The target is an HTH cro/C1-type domain-containing protein from Burkholderiales.

Target sequence: MNDEGQFELQLAERLAALRLAAGWSLDELATRSGVSRATLSRLERAEASPTATLLSRLARAHGLPLSRLLADAEALPVRLLRAADQPRWHDQQSGFERLMRCPPLAGFATEVIEARLAPGAELVYEEPTVARLEHHLCLLEGDVSLTLQGQVYTLTAGDSISFRVTGRSVFANPGTEPARYLLAMTVPTL

Starting binder sequence: SKEQNKKWQRASIDRLLLVAAEEAKSIKNREEAVEYLRRKVKAALEFAGAKDFSEEEAFDEFLKLL

This is the structural model for those sequences.
Amino acid sequence: MNDEGQFELQLAERLAALRLAAGWSLDELATRSGVSRATLSRLERAEASPTATLLSRLARAHGLPLSRLLADAEALPVRLLRAADQPRWHDQQSGFERLMRCPPLAGFATEVIEARLAPGAELVYEEPTVARLEHHLCLLEGDVSLTLQGQVYTLTAGDSISFRVTGRSVFANPGTEPARYLLAMTVPTL
Amino acid sequence: SKEQNKKWQRASIDRLLLVAAEEAKSIKNREEAVEYLRRKVKAALEFAGAKDFSEEEAFDEFLKLL
Repeated sequence: MNDEGQFELQLAERLAALRLAAGWSLDELATRSGVSRATLSRLERAEASPTATLLSRLARAHGLPLSRLLADAEALPVRLLRAADQPRWHDQQSGFERLMRCPPLAGFATEVIEARLAPGAELVYEEPTVARLEHHLCLLEGDVSLTLQGQVYTLTAGDSISFRVTGRSVFANPGTEPARYLLAMTVPTL
Repeated sequence: SKEQNKKWQRASIDRLLLVAAEEAKSIKNREEAVEYLRRKVKAALEFAGAKDFSEEEAFDEFLKLL
């Protein structure tokens, strides 16, 4: 059974258990969640793959953070990802390369990328994503200049910086060699 | 592969937008909450480098949570 089928089976079991513990019929859960009875039935039988918005509605109806619902449905407490299976993305125009080291797995709050920033490259983000997102940058090779709301932080290999973004940010390589860093991004659970 | 990269890129975007929608729920004025969400959709796509993803489709999907 592949990872998708295993997740769907465990999600189905968890959803059924939550509904039964609450003493709700499928009709009652449908009313509380805004998800059709037919869809709920299919999900509890592992016959449908839920969307992110559907899962959010179900978590809300049960008074649970979505992260907790997903963690309970995860098939494995340990996820090993071989290097060959880590996705790469390269933007030749910007001189930026990204390797997904720890992808955004259901039930885990942290995603980790390894990034490579060519000499002289500059990444400008005018609008911050979300205020609660923690960033932990560990510089492995080269130099990085990080500008957060006008304040400049210069890093050399071995340095690290932890931050949240509330405004404009700039990631730059002012050096003559490629910069390589890890960036861990965590959405704290509620 | 390109398809696998898109899957993980979409997952990264979805994670950010679920948080943004949650944050938007605390904004009392609906018009302001909608504006907030639209800005965060754009920011998430830019941060992820997601040139192939539709901003309007992402916005419409997550607007349903408000």

All structures and binding outcomes here are computed predictions, not assay results.

Is a variant with R15W and E23L, both in the binder's first helix, better, worse or a tie? Far worse, by prediction, with no reliable placement on the target. In the starting design, R15 packs against the target's P104 and V187 and hydrogen-bonds to the backbone of L105, F108 and A109, while E23 only grazes the target. Tryptophan cannot reproduce arginine's fan of hydrogen bonds, a plausible cause, though the paired mutations cannot be judged separately.

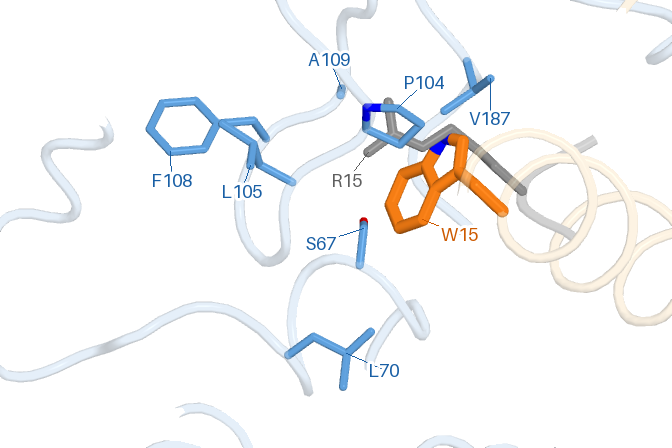
R15W near the target's P104, L105, F108 and A109, with the old side chain gray, the new one orange and target residues blue. Each close-up shows one of several predicted models, with close polar atoms joined by dashes; the text counts only contacts that most of the models share.

What does L18E, in the first helix, do to binding? It enhances predicted binding. Leucine rested against the target's L66, whereas glutamate lies against P65 and R68 and forms a salt bridge with R68. The binder's E22 also gains a salt bridge to the target's R132. A negative charge seems to suit this spot beside an arginine, and the variant becomes the best design so far.

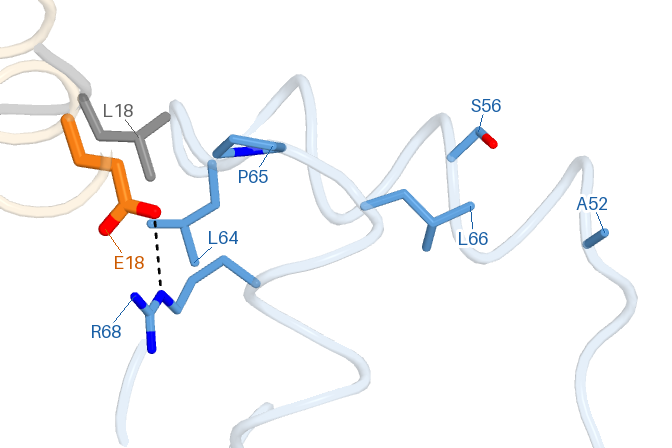
L18E with the target's P65, L66 and R68.

What is the effect of S12E, also in the first helix? Strongly negative, in the model. The small serine hydrogen-bonds to the target's E111. Glutamate reaches the target's R98 for a salt bridge, but presses its negative charge against E111, and the binder's A11, L16 and E22 lose contacts. Repulsion and crowding probably outweigh the new ion pair, and S12 stays.

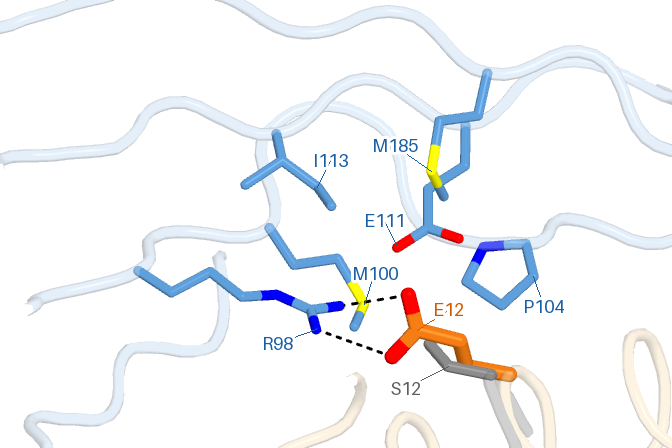
S12E with the target's R98, M100, P104 and E111.

Is a variant combining S12E with F47Y, in the second helix, predicted to be the better binder? No, it is predicted to be far worse. E12 again pairs with the target's R98 while crowding E111. Tyrosine keeps phenylalanine's packing on the target's Y125 and M185, but loses T129 and a backbone hydrogen bond to R98. Since S12E alone does great harm, tyrosine's own effect remains unclear. Neither mutation is kept.

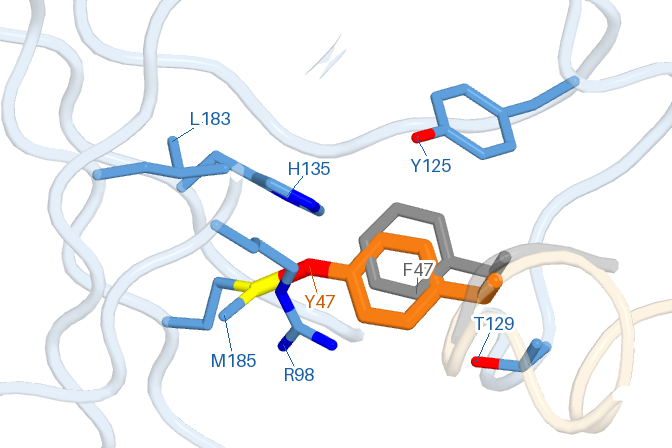
F47Y with the target's R98, Y125, T129 and M185.

Is predicted binding lower or higher after W8Y, early in the first helix? Neither; it is essentially the same. Tryptophan lies against the target's P87 and P103, and tyrosine keeps both while also touching M100. Aromatic faces stack well on proline rings, and either side chain apparently serves. The design retains W8.

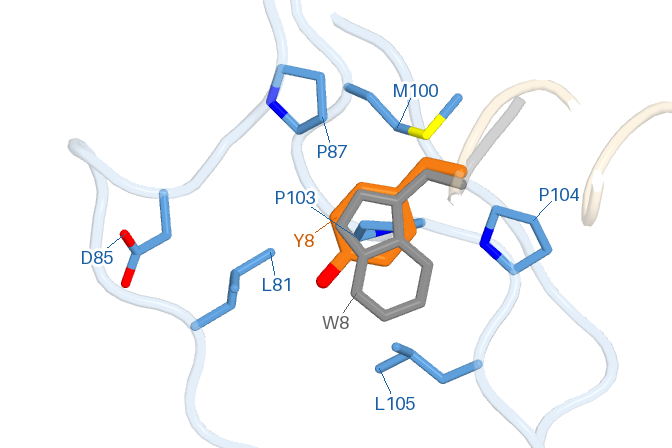
W8Y with the target's P87, M100 and P103.

Is G49M, in the loop after the second helix, bad news for binding? No, good news: predicted binding rises. Glycine has no side chain and made no lasting contact. Methionine reaches the target's W89, H90, D91, F96 and R98, while the binder's W8 picks up the target's M100 and Q9 picks up W89. A flexible, nonpolar chain probably helps by covering an unused aromatic patch. With G49M added to L18E, this is the best design so far.

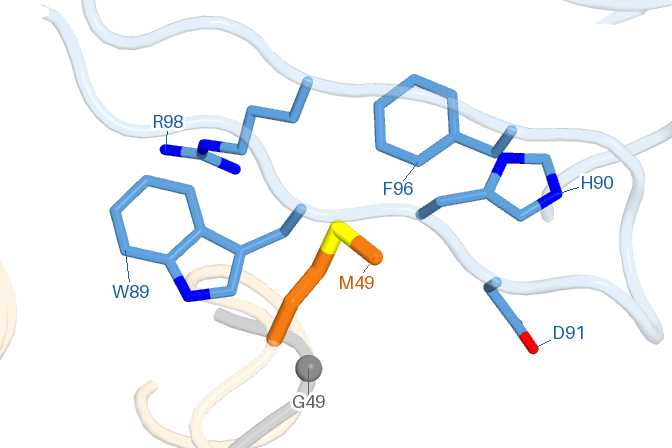
G49M with the target's W89, H90, D91, F96 and R98.

Does R39H, in the second helix, come out better, worse or tied? The prediction is far worse. Arginine forms a salt bridge with the target's E127. Histidine, shorter and mostly uncharged, still touches E127 but offers only a hydrogen bond, and the binder's neighboring K40 loses its own salt bridge to that residue. Losing this charge pairing likely explains the drop, so R39 remains.

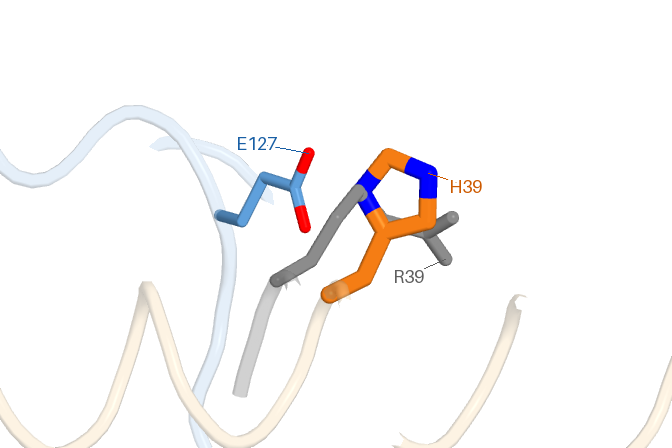
R39H with the target's E127.

How does E46Q, in the same helix, change binding? It impairs predicted binding. Both glutamate and its neutral counterpart pack against the target's Y125. Glutamine adds a hydrogen bond to the backbone of the target's V124, but the binder's F47 loses its backbone hydrogen bond to R98. That trade does not clearly explain the decline, and the mutation is dropped.

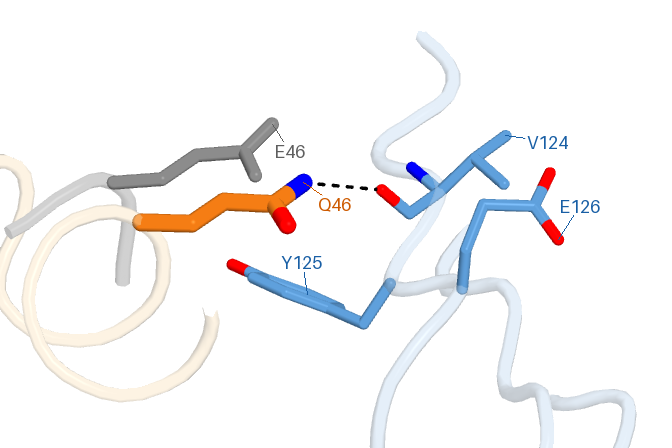
E46Q with the target's V124, Y125 and E126.

In a word or two, what is the predicted effect of L65N, near the end of the third helix? Sharply negative. Leucine sits against the target's G63 and L64, and with asparagine the model cannot settle on a trustworthy complex. A polar amide may be a poor substitute in this nonpolar contact, or may unsettle the binder's own packing. L65 stays.

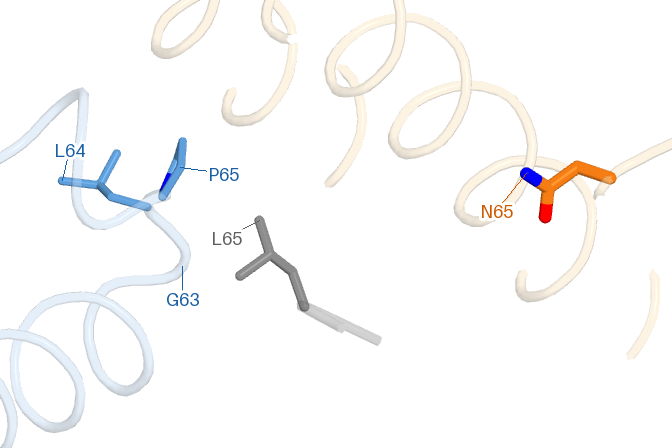
L65N, overlaid on the earlier design's pose, with the target's G63, L64 and P65.

Do L16I in the first helix and A48K in the second make a better binder? Yes, they are predicted to. Isoleucine keeps leucine's contacts with the target's T129 and L133 and adds V130. Alanine only brushed the target's R98, whereas lysine bonds to it through its backbone, as the binder's F47 did before, and forms a salt bridge with the target's E111. The binder's M49 also trades the target's H90 for L123. Closer packing, charge pairing or both could be responsible, and both mutations enter the best design so far.

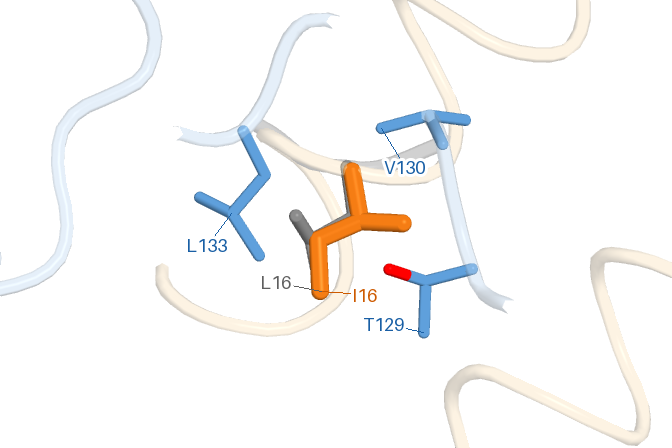
L16I with the target's T129, V130 and L133.

On this updated design, does W8Y lower or raise binding? Neither, as predicted binding hardly moves. Tryptophan now spans the target's L81, P87, M100, P103, P104 and L105. The smaller tyrosine gives up L81 and L105, and the binder's R15 loses a hydrogen bond to the target's P104 backbone. Covering the prolines and methionine appears sufficient, but with no gain, W8 is kept.

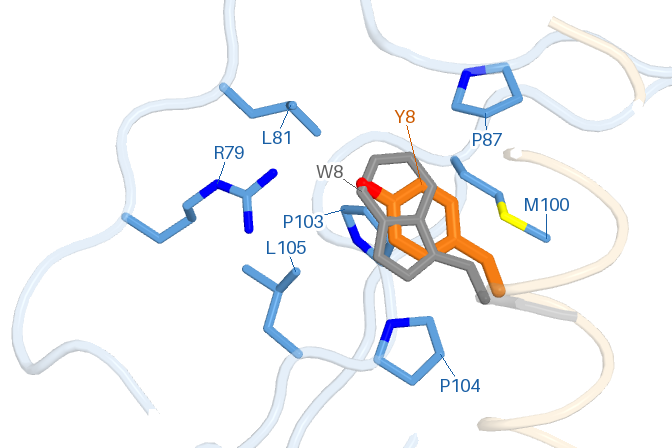
W8Y with the target's L81, P87, M100, P103, P104 and L105.

Is E18D, in the first helix, bad news? No, the modelled news is neutral. The shorter aspartate loses glutamate's packing against the target's P65 and R68, yet preserves the salt bridge to R68. This suggests that charge matters more than length here. E18 carries on.

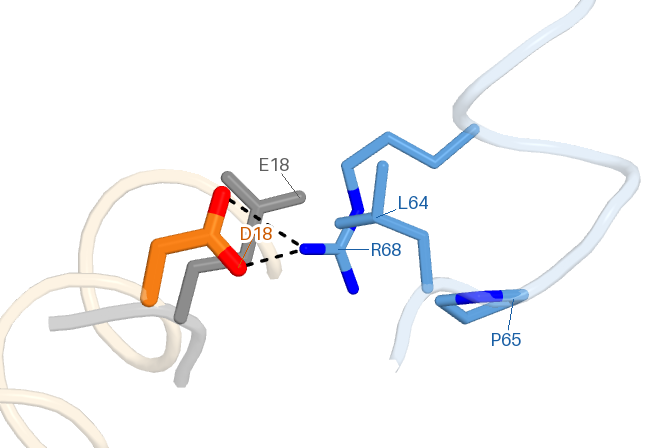
E18D with the target's L64, P65 and R68.

Better, worse or a tie for L65I in the third helix? A predicted tie. Isoleucine touches the target's G63 and L64 just as leucine does. Set beside the asparagine variant, this suggests that the position needs nonpolar bulk but tolerates different branching. The design keeps L65.

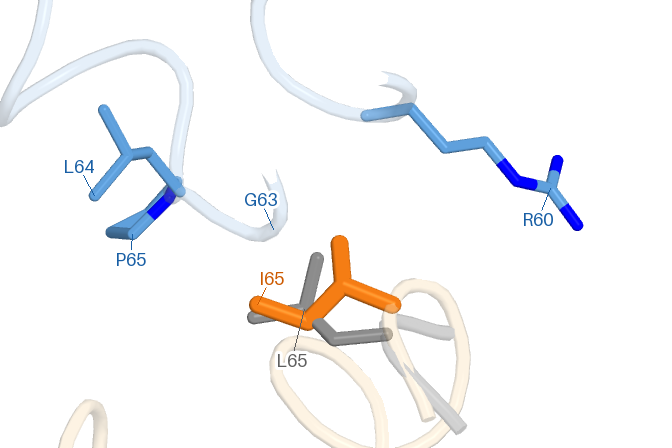
L65I with the target's G63, L64 and P65.

What does A20F, in the first helix, do to binding? It severely impairs predicted binding. Alanine just skims the target's V130, and with phenylalanine no dependable bound arrangement emerges. There may be no room for a large ring, against the target or within the binder, though no reliable structure shows this. A20 remains.

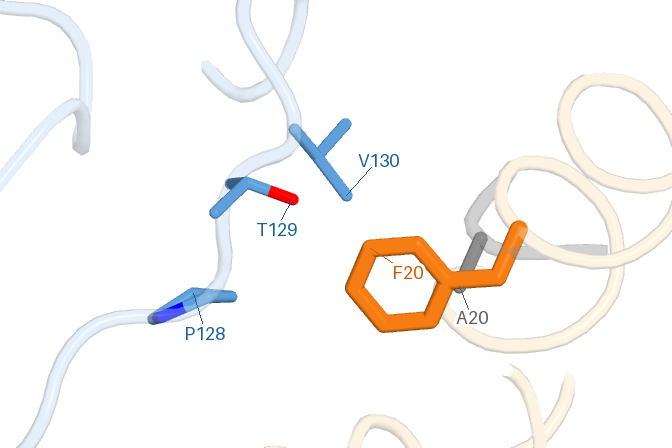
A20F with the target's P128, T129 and V130.

What is the effect of R15W together with A20I, both in the first helix? Strongly negative, by prediction. Isoleucine now packs on the target's V130, and tryptophan on P104, E111, M185 and V187. However, arginine's hydrogen bonds to the backbone of the target's P104, L105, F108 and A109 vanish, and the binder's W8 and A11 lose contact with P104. Both R15W variants fare badly, which points toward those bonds, but added bulk at position 20 could also be at fault. Neither mutation is kept.

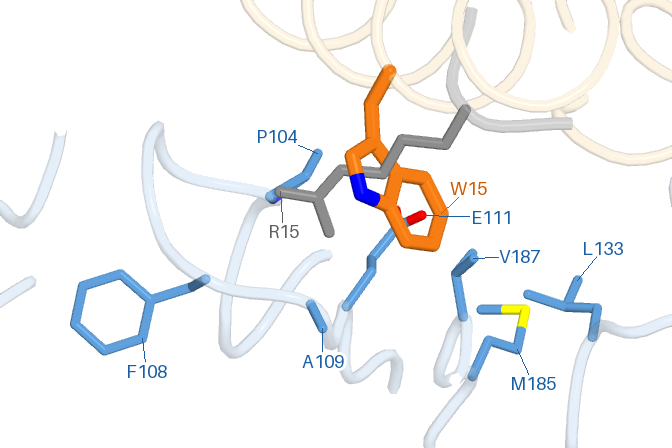
R15W with the target's P104, F108, A109, E111, M185 and V187.

The best design overall carries L16I, L18E, A48K and G49M. It is predicted to bind far better than the starting design, with a confidently modelled interface.

Final binder sequence: SKEQNKKWQRASIDRILEVAAEEAKSIKNREEAVEYLRRKVKAALEFKMAKDFSEEEAFDEFLKLL

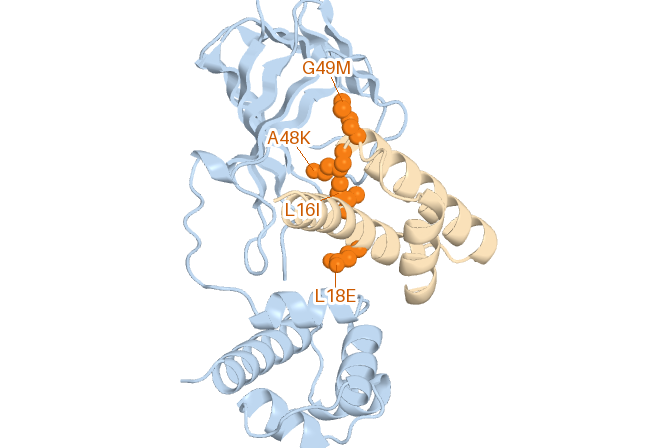
The final complex, with the target pale blue, the binder pale orange and the side chains that differ from the start as orange spheres.

What does this target want from a binder? The predictions favor nonpolar cover for its exposed patches. That means tryptophan or tyrosine at binder position 8 over the target's P87, M100 and P103, methionine at 49 against W89 and F96, and leucine or isoleucine at 65 beside G63 and L64. The binder's I16 and F47 add packing around the target's T129, though neither was changed alone.

The predictions also favor well-matched polar partners: an acidic residue at binder position 18 for the target's R68, R39 and K40 for its E127, and a small serine at 12 beside its E111. The binder's K48 also pairs with E111, and R15 bonds to the backbone of the target's loop from P104 to A109, though the evidence for both comes from paired mutations.

They disfavor glutamate at binder position 12, even with the salt bridge it brings, as well as histidine at 39, glutamine at 46, asparagine at 65, a large ring at 20 and, less certainly, tryptophan at 15.